# Reading a minibinder interface against a TraR/DksA regulator

We begin with a 75-residue helical minibinder, modeled against a TraR/DksA family transcriptional regulator from Gammaproteobacteria.

The target sequence: MDTKQIKNKLLAQRAELLRRVAAIKADFAQGKPADFSEQTTESENDDVLRSLRLEAETEIRQINRALEQIDAGEYGTCERCGDAIPAGRLEAIPEATLCTRCA

The starting binder: SEEESEEERRRRRRERMVRILYFLMRHFRPTGGEDPEKIRERFERFIELVRNGELSDSGFSDILRYYRRQIRRRR

The predicted pose of the binder on its target:
């Protein structure tokens, strides 16, 4: 996959994640009062949504760093140690900016 | 504009459960070692059970506990 294809894939992934974050925020705005008899179930729902939002936001930051690397002509180079990031790792995780040892 | 009926409250709860299942499915489907189509089929079955009123609160909690532990991705 060339750099243009990788960039387009990352942009699409980021757009999906941004939509997911917005949808989770909208769900919290509609959330049930903590005082209801259903409080235990709603607490578990809230914990899962919080975790999903945090993970999506983390992935967005990783994508942004990878996009910066692409724009700088440095995609595929570990930003901590400078070693090449293995091709298999980049195929599985296109947003990776750290090699396996530095991750 | 007035207090929700019990039926409307249950409907809203089911709708939220369905949204949560879609969020989980989208999170896990593109990553991990599992076949994405298997993940889609599994979550679609969960969603159908919720919509039909056939998934108990404890059953839903079990699903959430199982997947919540896996949300943090190894990077």
């Amino acid at each position: 996959m060339d750099t243009k294809q990788i960039k387009n894939k990352l942009l699409a992934q980021r757009a999906e994640l941004l939509r997911r974050v917005a949808a989770i925020k909208a769900d919290f705005a509609q959330g049930k009062p903590a005082d209801f008899s259903e409080q235990t179930t709603e607490s578990e729902n809230d914990d899962v949504l919080r975790s999903l939002r945090l993970e999506a936001e983390t992935e967005i930051r990783q994508i942004n760093r990878a996009l910066e690397q692409i724009d700088a002509g440095e995609y595929g180079t570990c930003e901590r140690c400078g070693d090449a990031i293995p091709a298999g790792r980049l195929e599985a995780i296109p947003e990776a900016t750290l090699c396996t040892r530095c991750a | 504009s007035e207090e929700e009926s019990e039926e409307e409250r249950r409907r809203r709860r089911r709708e939220r459960m369905v949204r949560i299942l879609y969020f989980l499915m989208r999170h896990f489907r593109p990553t991990g070692g599992e076949d994405p189509e298997k993940i889609r089929e599994r979550f679609e079955r969960f969603i159908e059970l919720v919509r039909n009123g056939e998934l108990s609160d404890s059953g839903f909690s079990d699903i959430l506990r199982y997947y919540r532990r896996q949300i943090r991705r190894r990077r």

The binder sat on a largely helical, acidic surface, using its first and third helices and its tail. In the middle, its Ile20, Phe23, Leu24, Leu64 and Ile71 covered a patch that included the target's Val48, Leu49 and Leu52. Around them, binder arginines reached for target carboxylates.

Every structure and binding change you will meet was computed, and none was checked by measurement. At each step, a script mutated the best design so far, which I will call the template.

## 1. L64W

The modeled complex suggested that L64W, versus the template, loosened binding greatly. The binder's Leu64, in helix 3, had rested against the target's Asn45 and Val48. With tryptophan, no reliable binding arrangement emerged. My inference is that the indole was too bulky for the space between the helices, and leucine stayed.

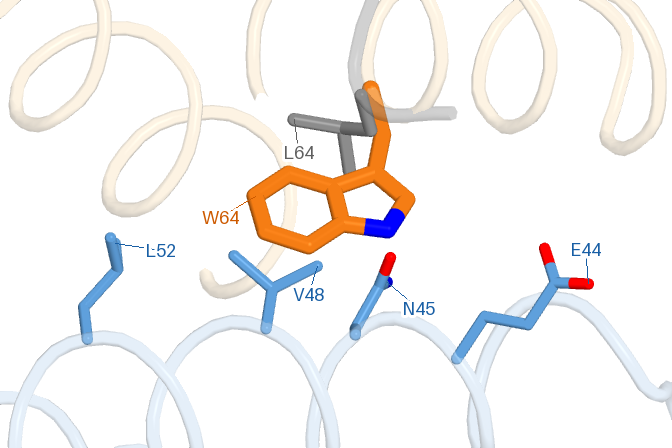
L64W near the target's Glu44, Asn45, Val48 and Leu52, with the old side chain gray, the new one orange and target residues blue. Only one of the repeated predictions is pictured each time, with dashes for its possible hydrogen bonds; only those that persist from model to model count as bonds in the text.

## 2. R16P + F60M

Mutant R16P + F60M had sharply diminished predicted binding, and its position on the target became uncertain. The binder's Arg16 had formed salt bridges with the target's Asp27, Glu42 and Asp46, while its Phe60 only grazed target Asn45. Proline removes the charge and tends to disrupt helices, so I suspect it, though the mutations were not separated. Neither was kept.

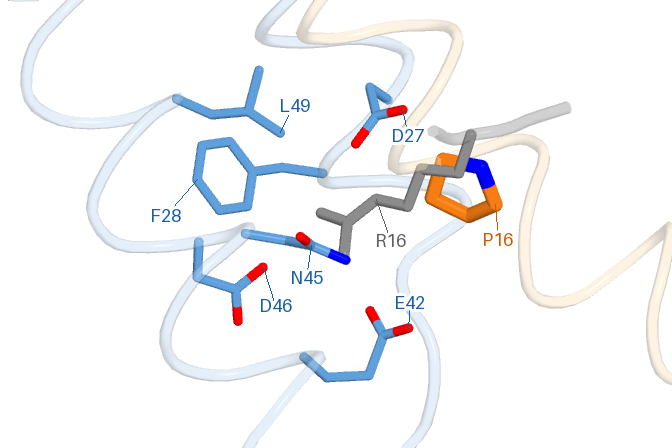
R16P overlaid on the template's pose, near the target's Asp27, Glu42 and Asp46.

## 3. I20N

When I20N was introduced, predicted binding declined steeply. Ile20, in the binder's first helix, had lain against the target's Asn45 and Leu49. The variant could not be placed with confidence, plausibly because a small polar amide is a poor substitute for buried hydrocarbon. The template was unchanged.

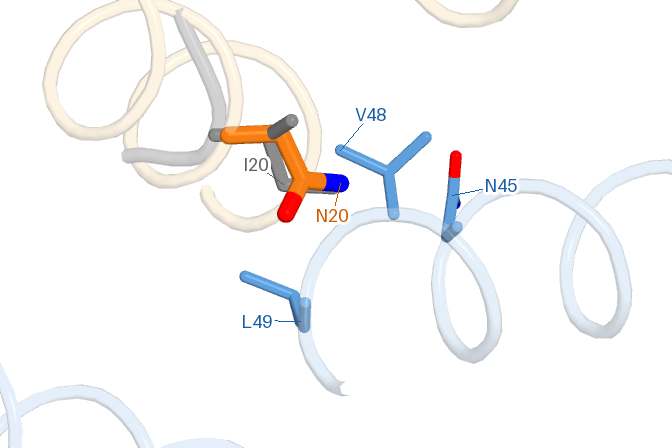
I20N overlaid on the template's pose, beside the target's Asn45, Val48 and Leu49.

## 4. R13Y

Variant R13Y showed a large loss in predicted affinity and was set aside. The binder's Arg13, also in helix 1, had both leaned on the target's Glu38 and formed a salt bridge with it. Tyrosine offers surface but no positive charge, which may be why the model found no convincing fit.

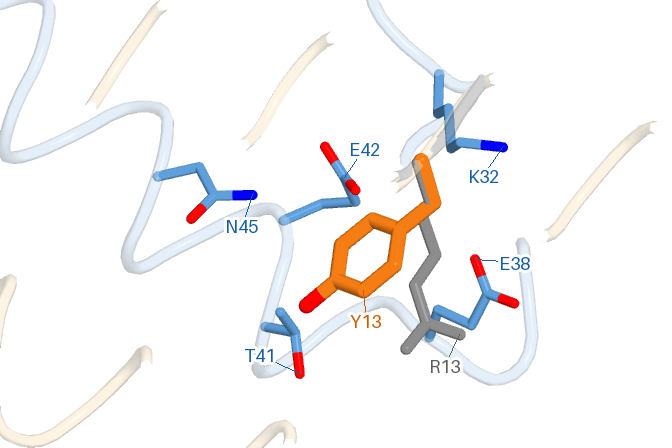
R13Y overlaid on the template's pose, near the target's Lys32, Glu38 and Glu42.

## 5. R75G

The model suggested that R75G weakened binding severely, so arginine stayed. This last residue of the binder had made a salt bridge to the target's Glu59 and had hydrogen-bonded to and packed against target Gln62. Glycine has no side chain to do any of that, and the complex was left without a dependable orientation.

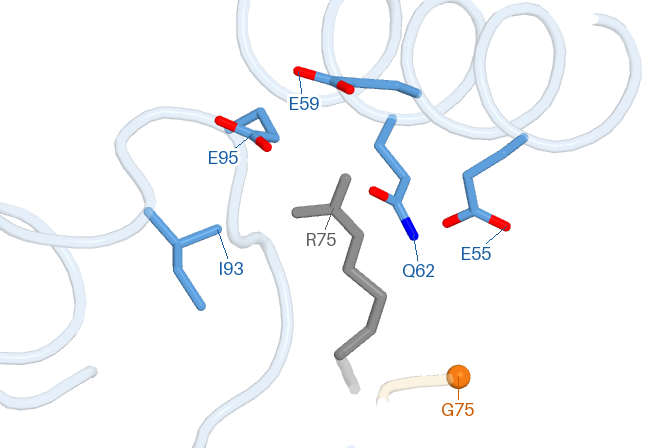
R75G overlaid on the template's pose, near the target's Glu55, Glu59 and Gln62.

## 6. R19K

For mutant R19K, computed binding was greatly diminished, with no trustworthy placement. The binder's Arg19, in helix 1, had paired with the target's Asp27. Notice that lysine keeps the charge. Perhaps the reach and flat hydrogen-bonding face of arginine mattered, but the contacts alone do not explain so large a drop. Arginine was retained.

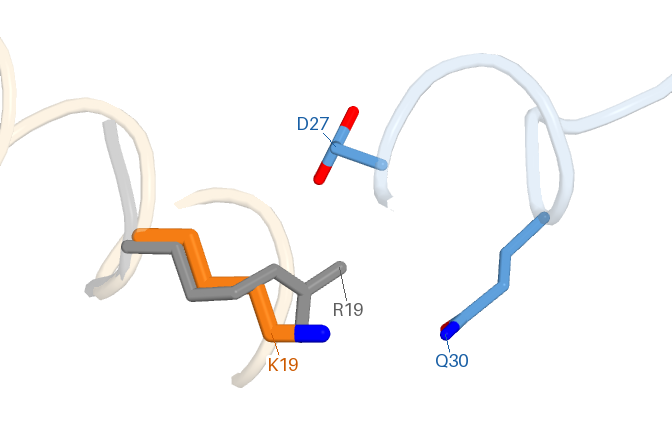
R19K overlaid on the template's pose, beside the target's Asp27 and Gln30.

## 7. R13W + L64M

When R13W + L64M entered the template, predicted binding fell a long way, and the pair was dropped. Tryptophan removed the binder's charge opposite target Glu38, while methionine replaced the branched leucine against target Asn45 and Val48 with a more flexible chain. No clear complex emerged, and this step alone could not apportion the loss.

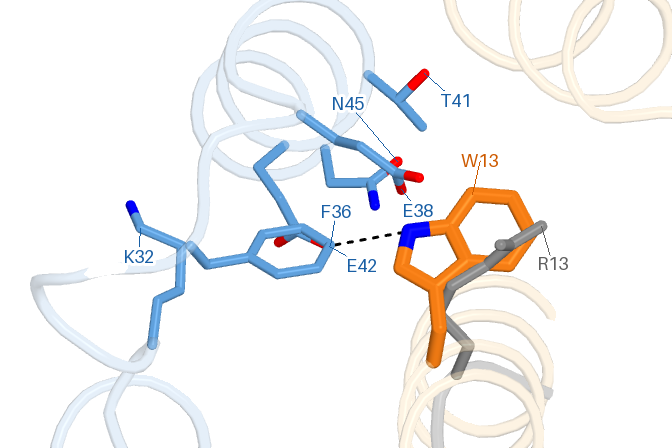
R13W near the target's Lys32, Phe36, Glu38 and Glu42.

## 8. I20K

Variant I20K brought a heavy loss in modeled affinity and no settled pose. You might expect a lysine to suit an acidic target. But the binder's Ile20 had been packed against target Asn45 and Leu49, where a charge would probably have to give up its surrounding water. Isoleucine stayed.

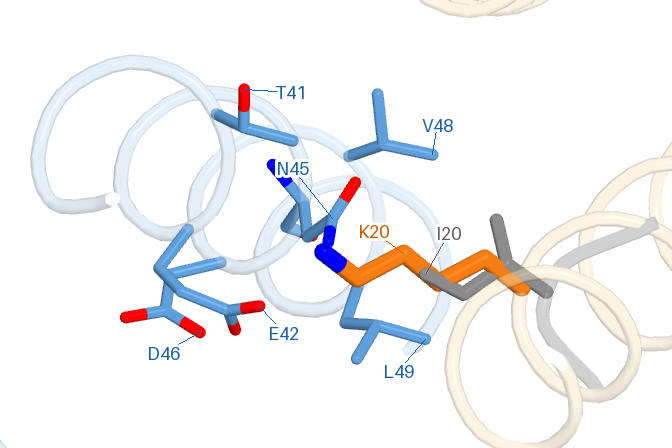
I20K overlaid on the template's pose, near the target's Asn45, Asp46, Val48 and Leu49.

## 9. R13D + I71A

The calculation suggested that R13D + I71A loosened binding drastically, leaving the arrangement unresolved. Aspartate put a negative charge where the binder had faced target Glu38. Alanine cut back the binder's Ile71, which had covered target Ser51, Leu52 and Glu55 from helix 3. Either repulsion or lost packing could have contributed, and both mutations were discarded.

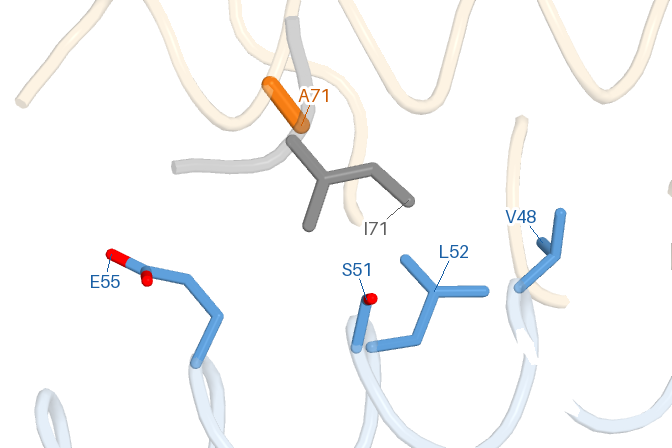
I71A overlaid on the template's pose, beside the target's Ser51, Leu52 and Glu55.

## 10. R13W

Mutant R13W, now on its own, had much diminished predicted binding and no credible docking geometry. So this mutation was sufficient for a large loss, and step 7 told us little about methionine at binder position 64. As with tyrosine, an aromatic ring apparently could not replace arginine opposite target Glu38. The template stood.

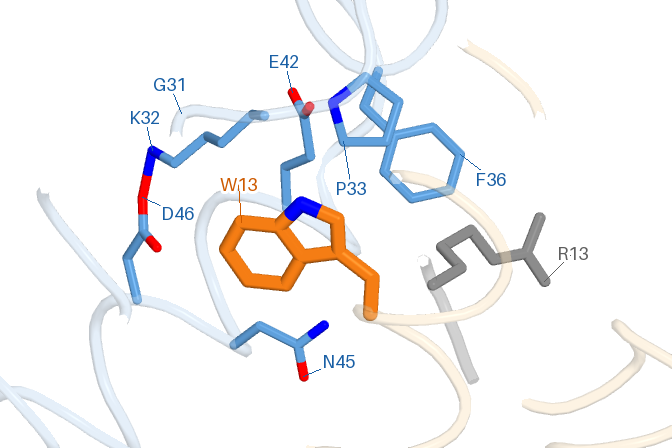
R13W near the target's Lys32, Phe36, Glu42 and Asp46.

## 11. R75Q

When R75Q was introduced, expected binding declined sharply and the binder's placement became doubtful. Glutamine can still hydrogen-bond, but it cannot reproduce the salt bridge to target Glu59. Together with the glycine result, that suggested a role for the charge or length of the terminal arginine, which was kept.

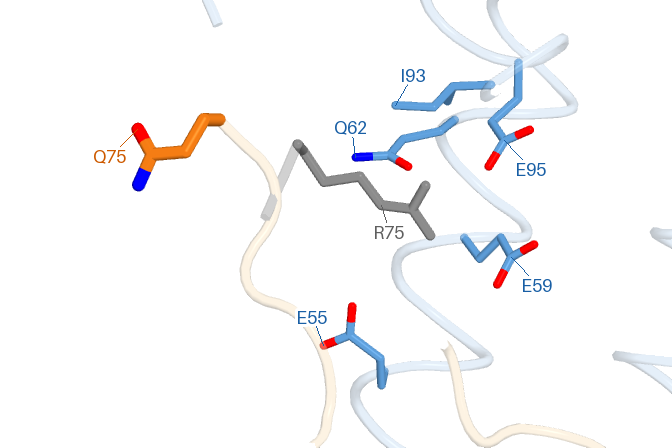
R75Q overlaid on the template's pose, near the target's Glu55, Glu59 and Gln62.

## 12. I20Q

Variant I20Q gave a large loss in computed affinity, again without a reliable complex, and was rejected. Glutamine is longer than asparagine and, unlike lysine, neutral. What the replacements at binder position 20 shared was a polar tip, so I infer that the site beside target Asn45 and Leu49 favored a hydrophobic side chain.

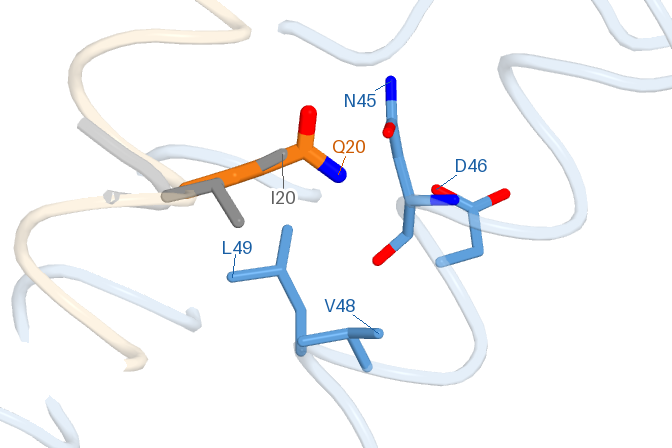
I20Q overlaid on the template's pose, beside the target's Asn45, Val48 and Leu49.

## 13. R26E

The modeled complex suggested that R26E tightened binding, and this variant became the template. The binder's Arg26, in helix 1, had formed a salt bridge with target Glu16. Glutamate instead sat near that like charge and made a hydrogen bond, involving backbone, with target Arg20.

The new bond may have helped, as might relief of charge crowding in an arginine-rich helix. Still, the contacts do not fully explain a gain from exchanging attraction for repulsion.

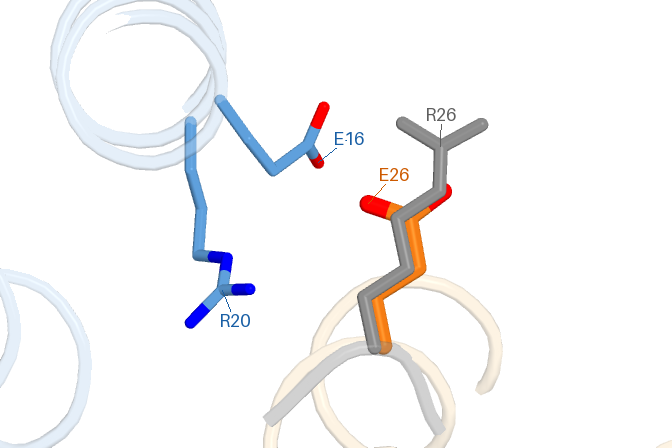
R26E beside the target's Glu16 and Arg20.

## 14. R13S + R73E

Mutant R13S + R73E showed greatly diminished predicted binding and could not be positioned reliably. In the new template, the binder's Arg13 still lay against target Glu38, though without the salt bridge. Its Arg73, in the tail, had a backbone hydrogen bond to target Glu55 and a salt bridge to Glu59, and packed against both. Serine shortened one side chain, and glutamate reversed the other's charge beside acidic partners. Either could have hurt, and neither was carried forward.

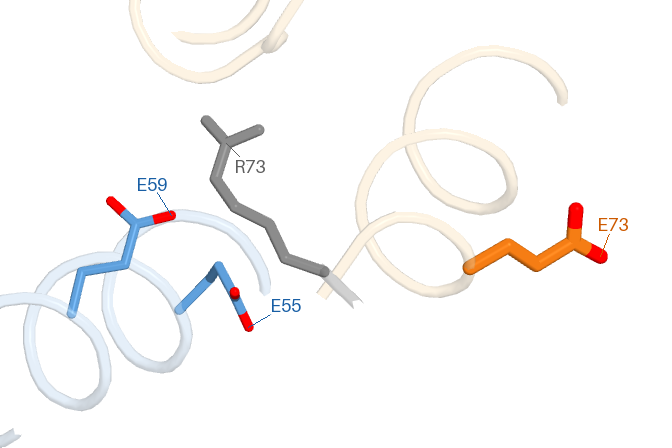
R73E overlaid on the template's pose, beside the target's Glu55 and Glu59.

## 15. H27V + R73S

When H27V + R73S was introduced, predicted binding declined steeply. Here we could inspect the new contacts. The binder's His27 had touched target Leu52 and Glu55, whereas valine reached only Leu52. In the tail, Ser73 held no lasting contact with the target.

The changes spread, too. The binder's Leu24 left target Val48 and Leu52, and its Leu64 left Asn45. Binder Arg9 and Arg13 gained salt bridges to target Glu38 and Glu42, respectively, while binder Arg16 approached the like-charged target Lys32. The added bridges apparently could not make up for the lost packing and tail contacts, and the pair was dropped.

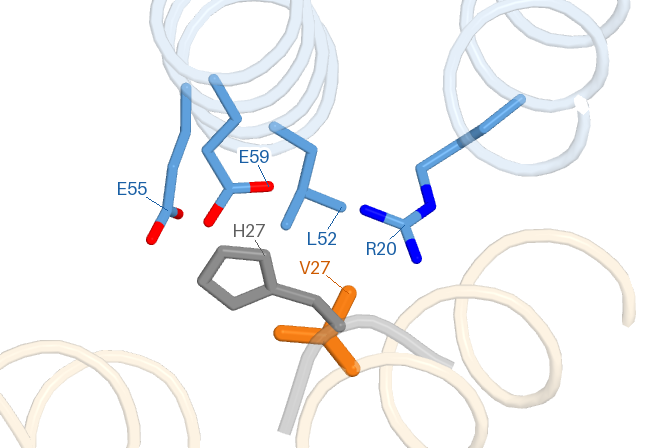
H27V near the target's Arg20, Leu52, Glu55 and Glu59.

## 16. I71V

Variant I71V registered a large loss in predicted affinity, with no well-defined pose, so isoleucine remained. Valine is just one carbon smaller. The binder may have needed that reach to cover target Ser51, Leu52 and Glu55, which would also fit the alanine variant, although the size of the effect was surprising.

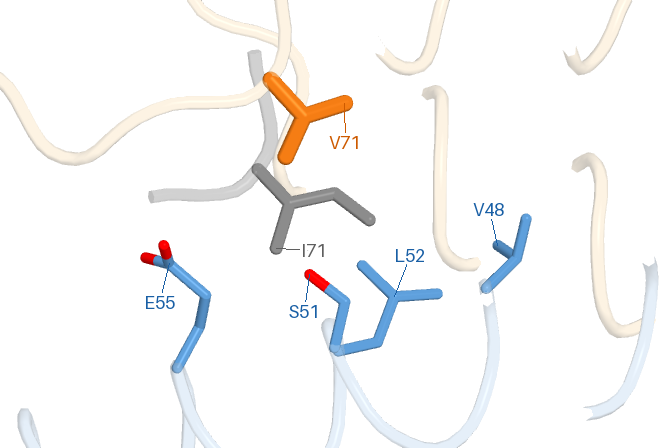
I71V beside the target's Val48, Ser51, Leu52 and Glu55.

## 17. R13Q + R65N

The model suggested that R13Q + R65N loosened binding greatly and left the docking uncertain. Neutral amides replaced the binder's Arg13, against target Glu38, and its helix 3 residue Arg65, which had paired with target Glu44. Losing positive charge against this acidic surface was a plausible cause, though the shares were unknown. Both arginines stayed.

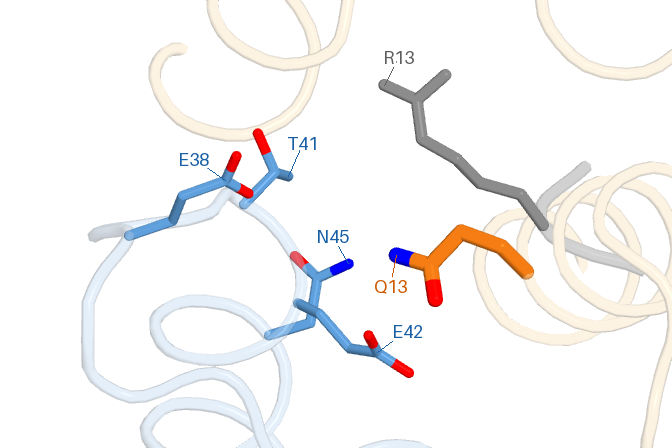
R13Q near the target's Glu38, Thr41, Glu42 and Asn45.

## 18. D57S + F60Y

Mutant D57S + F60Y had enhanced predicted binding and became the template. Both positions lie in the binder's third helix. Phe60 had only brushed target Asn45, but tyrosine packed against target Thr41 and Asn45 and hydrogen-bonded to the latter. Meanwhile, binder His27 lost its contact with target Glu55, and binder Leu64 its contact with Asn45.

A ring bearing a hydroxyl suits such polar neighbors, so tyrosine is the tempting explanation. Position 57 made no persistent target contact before or after, yet removing its negative charge could also have helped. The credit belongs to the pair.

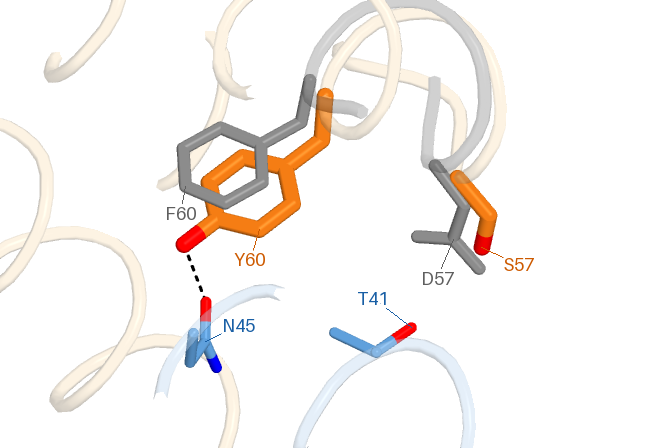
F60Y and D57S, with the target's Thr41 and Asn45.

## The resulting design

The best design carried R26E + D57S + F60Y. It was predicted to bind far better than the start, with a confidently modeled interface.

Its sequence: SEEESEEERRRRRRERMVRILYFLMEHFRPTGGEDPEKIRERFERFIELVRNGELSSSGYSDILRYYRRQIRRRR

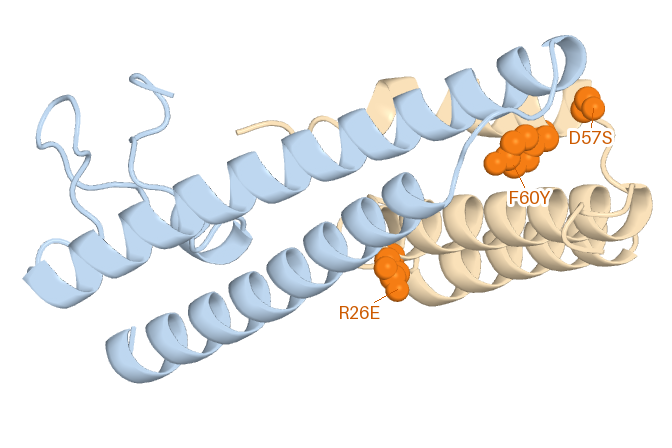
The whole final complex, with the target pale blue, the binder pale orange and the side chains that differ from the start as orange spheres.

## What this target wants

The predictions favor a snug hydrophobic center over the target's Val48, Leu49 and Leu52, supplied by binder Ile20, Phe23, Leu24, Leu64 and Ile71. They disfavor polar residues at 20, tryptophan at 64 and a shorter side chain at 71. Phe23 and Leu24 were never mutated, so their case rests on contacts alone.

Around that center, they favor binder arginines facing target acids: 13 with Glu38, 16 with Asp27, Glu42 and Asp46, 19 with Asp27, 65 with Glu44, 68 with Asp47, and 73 with Glu59. Single mutations supported 13 and 19, where even lysine fell short; 16, 65 and 73 changed only in pairs, and 68 was untested. Arginine was also preferred at 75, although in the final model it kept only a backbone hydrogen bond with target Arg89.

Finally, the predictions favor glutamate at binder position 26, near target Arg20, and tyrosine at 60, against target Thr41 and Asn45, together with serine at 57. Avoid stripping positive charge from the contacts with the acidic surface wholesale, but weigh each position separately, since one salt bridge here proved dispensable in the model.